Nanobody swaps against a bacterial ferredoxin

The target is the 2Fe-2S ferredoxin from Ketogulonicigenium vulgare: MTVLIRPHHLLCLLTFVGKGYTPAFTANMAVIAGRLAGGEALRITDGPDDICAPYMGHCLEGSIAARDAAAARDASVLLGLPIEVGVELTLTPARITVLRAAFAQHTIRTACAACDWAQLCTGIGADGYKQAVL

The starting nanobody, numbered sequentially rather than by an antibody scheme: QVQLVESGGGLVQAGGSLRLSCAASGSTSSIYAVGWYRQAPGKERELVAAIRRSDDATYYADSVKGRFTISRDNAKNTVYLQMNSLKPEDTAVYYCAANTEDSVTLYWGQGTQVTVSS

Folding the sequences together gives this model.
């Protein structure tokens, strides 16, 4: 099966360490991260995605479309492929390495400007992603 | 629509320097970010460096950090890759790619050959 991921959640997956909005949200995100790390393909969506499923309020916020557009623009050049709705890709180790390096260098974080978790994610990137699930 | 043309490639001795240029034409004011990729024979294309237009945020691959510098000149609609301390393993065709503010479509140049002799 293909995991549905909206663009700004690509960034959240890079730094996920088991913290989030609710225990149900974090349990679901850990499962999603494990599937993707195991080589399962993802497909880009513009609606609520598989990460949103236990916390739909987040995915209905007015700022989400803008965050998705920013994440897609940043990631497209860095991955060398258009990050648009319907595109399928695998998070290979090489792709994770590029995205994490870009995250640590702040070149992919336009979508993070208004994120409640931005400072936590900055620390995780600065520490080399040691506790990250992905 | 954006068109990209790379230039500045050539043959250079190890330890030498080259400056690559990525000249943009067309709807250049809409360019969001520019990246430099390279591809050696028999290898996958890899991202070398990137720059975001809005704030000049840069990315460098570990293999080139400290040796390569990406920069831009808005007046000339050109992004540069300054390559110093070149090594034979930097030998590749170098491509630039860009996207725009309103799309994730990537526009690619034709590539320029860089050959570093030992």
């Amino acid at each position: 099966m293909t995991v549905l991921i909206r663009p700004h959640h690509l960034l959240c997956l890079l730094t996920f360490v088991g913290k989030g909005y609710t225990p149900a949200f974090t349990a679901n995100m850990a499962v999603i991260a494990g599937r993707l790390a195991g080589g399962e393909a993802l497909r880009i969506t513009d609606g609520p995605d598989d990460i949103c499923a236990p916390y739909m309020g987040h995915c209905l916020e007015g700022s989400i479309a803008a965050r998705d557009a920013a994440a897609a623009r940043d990631a497209s050049v860095l991955l060398g492929l258009p990050i648009e709705v319907g595109v399928e890709l695998t998070l290979t180790p090489a792709r994770i390495t590029v995205l994490r390096a870009a995250f640590a260098q702040h070149t992919i974080r336009t979508a993070c400007a208004a994120c409640d978790w931005a400072q936590l994610c900055t620390g995780i990137g600065a520490d080399g992603y040691k506790q990250a699930v992905l | 629509q954006v068109q990209l043309v790379e230039s500045g490639g050539g043959l250079v001795q190890a330890g030498g320097s080259l400056r690559l240029s990525c000249a943009a034409s067309g709807s250049t004011s809409s360019i969001y970010a520019v990246g430099w990729y390279r591809q050696a024979p028999g290898k996958e294309r890899e991202l070398v460096a990137a720059i975001r237009r809005s704030d000049d945020a840069t990315y460098y691959a570990d293999s080139v950090k400290g040796r390569f510098t990406i920069s831009r000149d808005n007046a000339k609609n050109t992004v540069y890759l300054q390559m110093n301390s070149l090594k034979p393993e930097d030998t590749a065709v170098y491509y630039c790619a860009a996207n725009t503010e309103d799309s994730v479509t990537l526009y690619w140049g034709q590539g320029t050959q860089v050959t570093v002799s030992s």

Every structure and binding verdict here comes from computation, not from measurement.

Does A57R + T58S do anything to binding at all? Yes, it is predicted to weaken it greatly. In the starting template, the binder's CDR2 residue Ala57 rests on target Thr107, while its neighbour Thr58 grazes the same loop. The mutant finds no reliable pose, perhaps because arginine is too long for that spot.

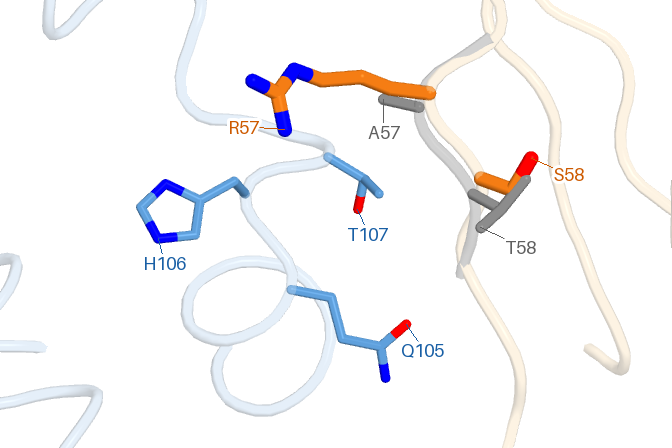
A57R + T58S near target Gln105, His106 and Thr107, with old side chains gray, new ones orange and target residues blue. These views use one predicted model apiece and draw its polar contacts as dashes; the discussion ignores those that don't recur across predictions.

Does R52Y + E101Q impair binding to the target? Yes, predicted binding is impaired. The binder's Arg52 forms a salt bridge with target Asp74 and hydrogen-bonds to Thr110 and the nearby loop backbone. Binder Glu101 holds target Arg73 through its backbone, which glutamine could also do. That makes the lost arginine the likelier cause, though the mutant has no dependable pose to check.

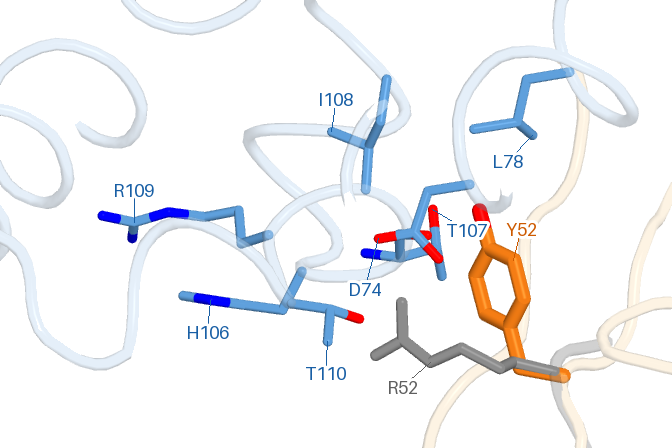
R52Y overlaid on the template's pose, near target Asp74, Thr107 and Thr110.

Would Y59F + T105S disrupt binding? No, it enhances predicted binding, and this mutant becomes the template. Phe59 in CDR2 keeps the tyrosine's packing on target Leu78, Ala101, Ala102 and Thr107, and adds Gln105. A ring without a hydroxyl may suit this largely nonpolar patch. Ser105 in CDR3 only skims the target, but the two swaps cannot be credited separately.

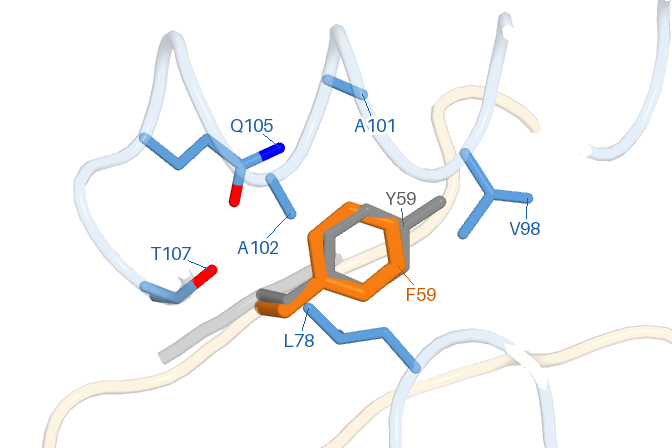
Y59F among target Leu78, Ala101, Ala102, Gln105 and Thr107.

Does T100L + L106S make any difference? Yes, modelled binding is much weaker, with no settled pose. In CDR3, Thr100 hardly meets the target, whereas Leu106 covers target Ser76, Val77, Gly80 and Leu81. A small, polar serine probably cannot replace that hydrophobic cover.

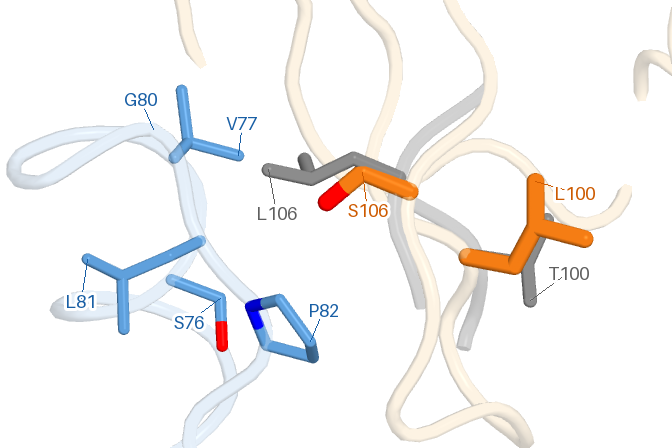
L106S + T100L overlaid on the template's pose, near target Ser76, Val77 and Leu81.

Does F59Y + S105Y impair binding? Yes, severely in the prediction, which yields no convincing complex. The binder already tolerated Tyr59 at the start, so suspicion falls on Tyr105, a bulky ring where serine just brushed target Pro82 and Glu84.

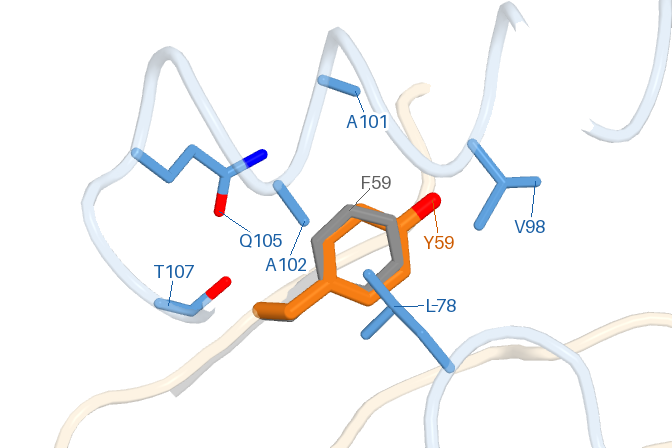
F59Y near target Leu78, Ala101, Ala102 and Gln105.

Would F59I + L106Y disrupt binding? Yes, it is predicted to disrupt it badly, and no trustworthy pose emerges. Isoleucine lacks the flat face that binder Phe59 lays on target Leu78, Ala101 and Ala102, while tyrosine may crowd the place Leu106 fills beside target Gly80. Either could be responsible.

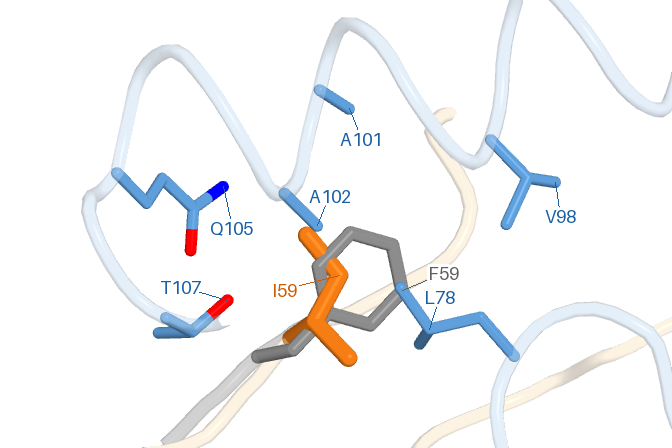
F59I near target Leu78, Ala101, Ala102 and Thr107.

Does Y32A + A57V affect binding at all? Yes, computed binding falls steeply and the pose becomes uncertain. Tyr32 in CDR1 lies against target Arg73 and Asp74 and hydrogen-bonds to the aspartate. Alanine has neither its reach nor its hydroxyl. Binder Ala57 is now marginal to the interface, although valine could still be awkward there.

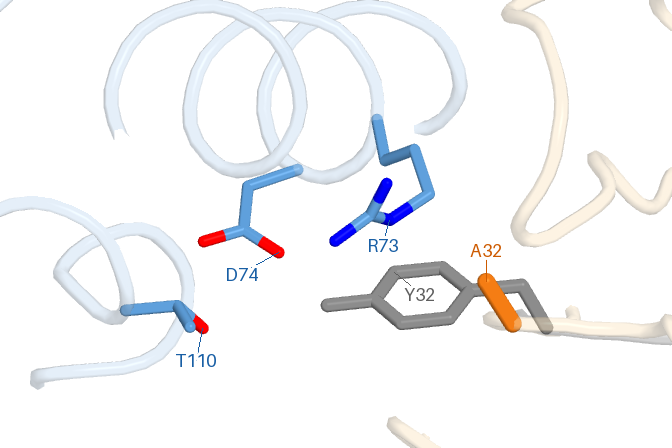
Y32A near target Arg73, Asp74 and Thr110.

Does V104Y + S105I impair binding? Yes, modelled binding suffers. Val104 in CDR3 nestles among target Ala72, Arg73, Ser76, Pro82, Ile83 and Glu84. Tyrosine packs only on Glu84, suggesting that it is too large to settle in, and binder Ile105 makes no lasting contact.

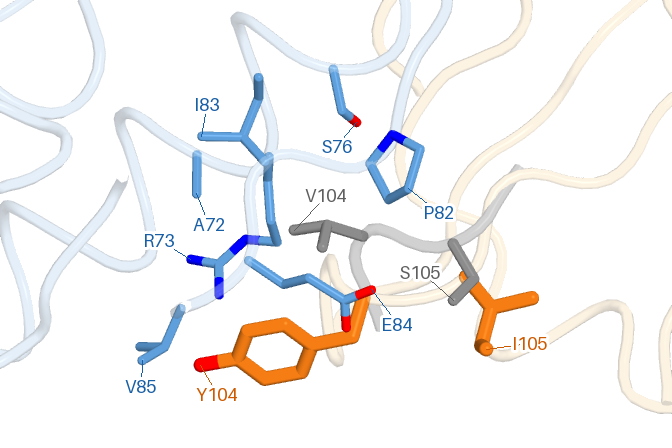
V104Y + S105I near target Ala72, Ser76, Pro82, Ile83 and Glu84.

Would R52W + T58I disrupt binding? No, predicted binding looks about the same, and the template stays. Binder Trp52 gives up the salt bridge but still hydrogen-bonds to target Asp74, and it packs on Val77, Leu78 and Thr107. That added surface may offset the lost charge and some packing lost elsewhere. Binder Ile58 remains peripheral.

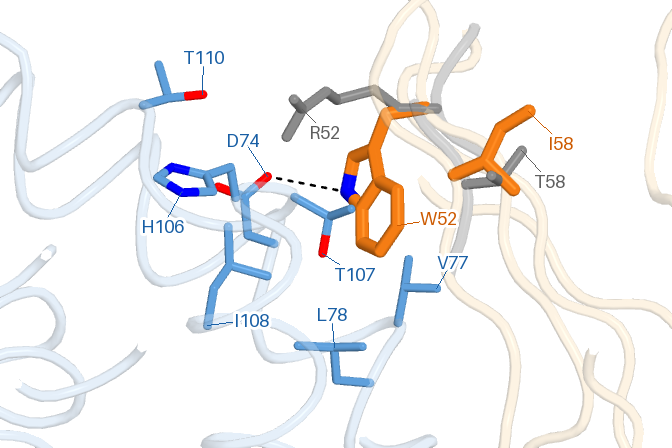
R52W + T58I near target Asp74, Val77, Leu78 and Thr107.

Does F59M + V104L do anything to binding? Yes, it is expected to weaken it sharply, leaving no reliable pose. Both swaps keep the binder hydrophobic, so shape may be the issue. Flexible methionine replaces the ring on target Leu78, and leucine lengthens a side chain already close against target Ile83 and Glu84.

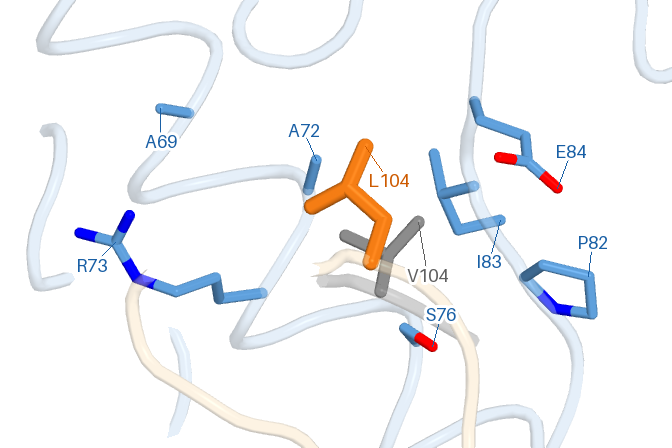
V104L near target Ala72, Arg73, Ile83 and Glu84.

Does E101R + S105D impair binding? Yes, the prediction is far poorer, with no clear placement. Binder Arg101 would bring positive charge near target Arg73, and binder Asp105 negative charge near target Glu84. Repulsion at either site is plausible but unconfirmed.

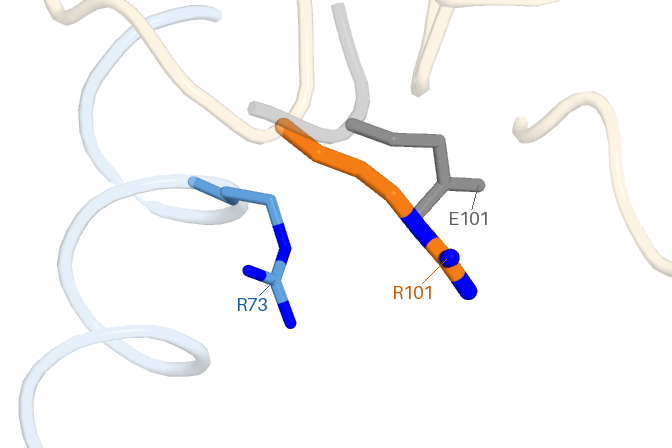
E101R overlaid on the template's pose, beside target Arg73.

Would Y32N + N99S disrupt binding? Yes, modelled binding is heavily disrupted and no firm pose remains. Binder Tyr32 grips target Arg73 and Asp74, while Asn99 in CDR3 hydrogen-bonds to the Arg73 backbone and touches Val77. Both replacements are polar but shorter, and may fall short of that helix.

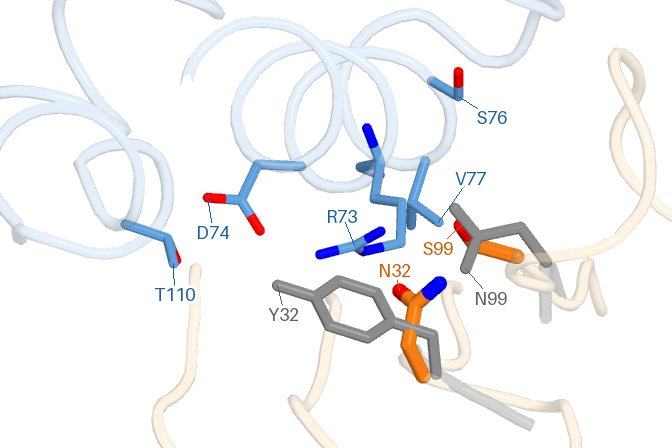
N99S + Y32N overlaid on the template's pose, near target Arg73, Asp74 and Val77.

Does A33M + V104P change binding at all? Yes, it is predicted to strengthen it greatly, and this mutant becomes the template. In CDR1, Ala33 reached only target Val77, but Met33 spans Asp74, Val77 and Leu78, apparently filling spare room along the helix. Binder Pro104 touches less than valine did, keeping target Ile83 and Glu84, yet it may stiffen CDR3. Framework Tyr37 gains hydrogen bonds to the target backbone at Leu78 and Gly80, while binder Glu101 loses its bond to Arg73. Neither swap is tested alone.

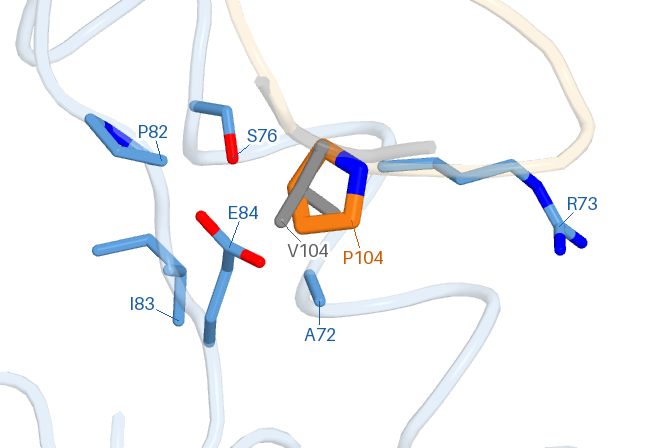
V104P near target Pro82, Ile83 and Glu84.

Does F59L + E101G impair binding? Yes, computed binding declines. Binder Leu59 still packs on target Leu78, Ala101 and Ala102 but no longer on Gln105 or Thr107, and framework Tyr60 loses its backbone bond to Gln105. The ring's breadth seems to matter. Binder position 101 barely meets the target either way, though glycine could loosen CDR3.

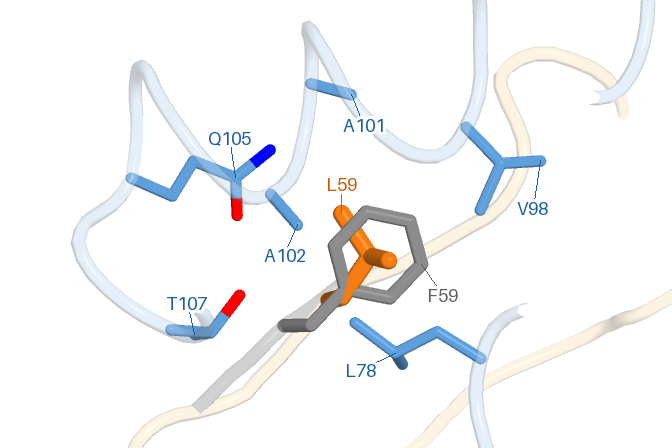
F59L near target Leu78, Ala101, Gln105 and Thr107.

Would Y32T + P104Y disrupt binding? Yes, by a wide predicted margin. Binder Thr32 keeps contact with target Arg73 but loses the tyrosine's hydrogen bonds to Asp74 and Thr110. Binder Tyr104 retains target Ile83 and Glu84 and adds Ala72, so the damage more likely comes from the missing bonds or from losing proline's rigidity.

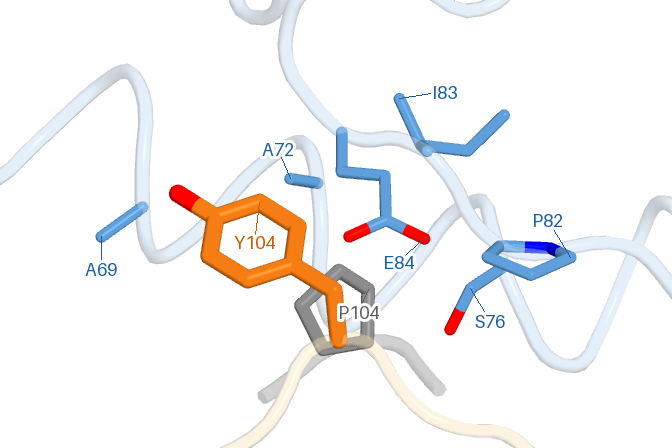
P104Y near target Ala72, Ile83 and Glu84.

Does F59Y + N99V have any effect? Yes, it weakens modelled binding. Binder Tyr59 touches the same residues as phenylalanine. Binder Val99 packs on target Arg73 and Val77, but its side chain cannot make asparagine's hydrogen bond to the Arg73 backbone. Framework Tyr37 also loses its bond to target Leu78. These polar losses offer the more visible explanation.

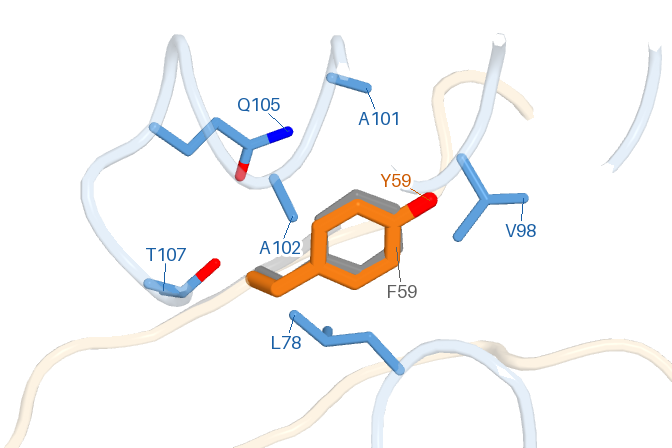
F59Y near target Leu78, Ala102, Gln105 and Thr107.

Does R52N + P104Q impair binding? Yes, predicted binding is greatly impaired. Binder Asn52 only grazes target Asp74 and Thr107, losing arginine's salt bridge and hydrogen bonds without supplying tryptophan's packing. Binder Gln104 shifts from target Ile83 and Glu84 to Ala72, so both CDR2 and CDR3 appear to lose their hold.

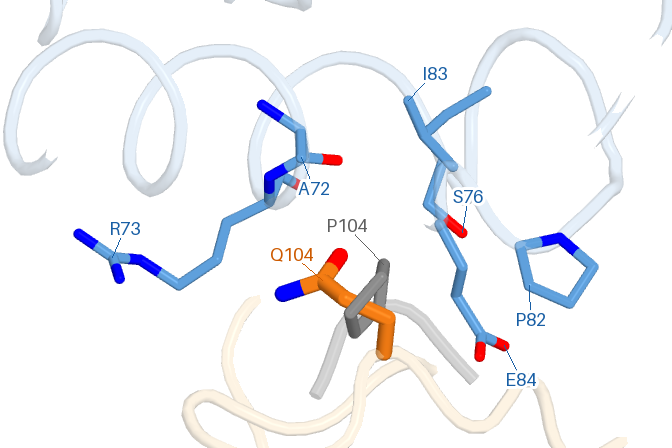
P104Q near target Ala72, Ile83 and Glu84.

The best design carries A33M + Y59F + V104P + T105S. It is predicted to bind far better than the start, with moderate confidence in the modelled interface.

Its sequence: QVQLVESGGGLVQAGGSLRLSCAASGSTSSIYMVGWYRQAPGKERELVAAIRRSDDATFYADSVKGRFTISRDNAKNTVYLQMNSLKPEDTAVYYCAANTEDSPSLYWGQGTQVTVSS

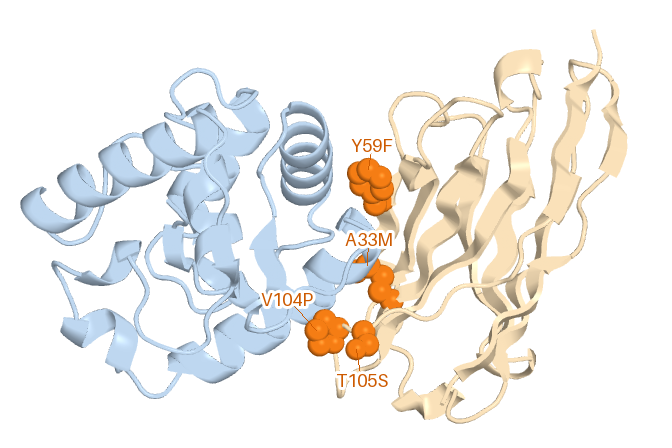
The final complex, with the target pale blue, the binder pale orange and side chains that differ from the start as orange spheres.

The predictions favor a binder that covers the target helix from Arg73 to Leu78 with both polar anchors and close packing. For the anchors, they favor Tyr32 and Arg52 at target Asp74 and Thr110, Asn99 at the Arg73 backbone, and framework Tyr37 at the backbone around Leu78. Tryptophan looks like a workable alternative at binder position 52. For packing, they favor Met33 and Leu106 around target Val77, Phe59 across Leu78, Ala101 and Ala102, and compact Pro104 against Ile83 and Glu84, followed by a small residue at 105.

Because the swaps come in pairs, the warnings are tentative. The predictions argue against shortening binder residues 32, 52 or 99, removing the ring at 59, replacing Leu106 with serine or tyrosine, adding bulk at 57, 104 or 105, and placing like charges beside target Arg73 or Glu84.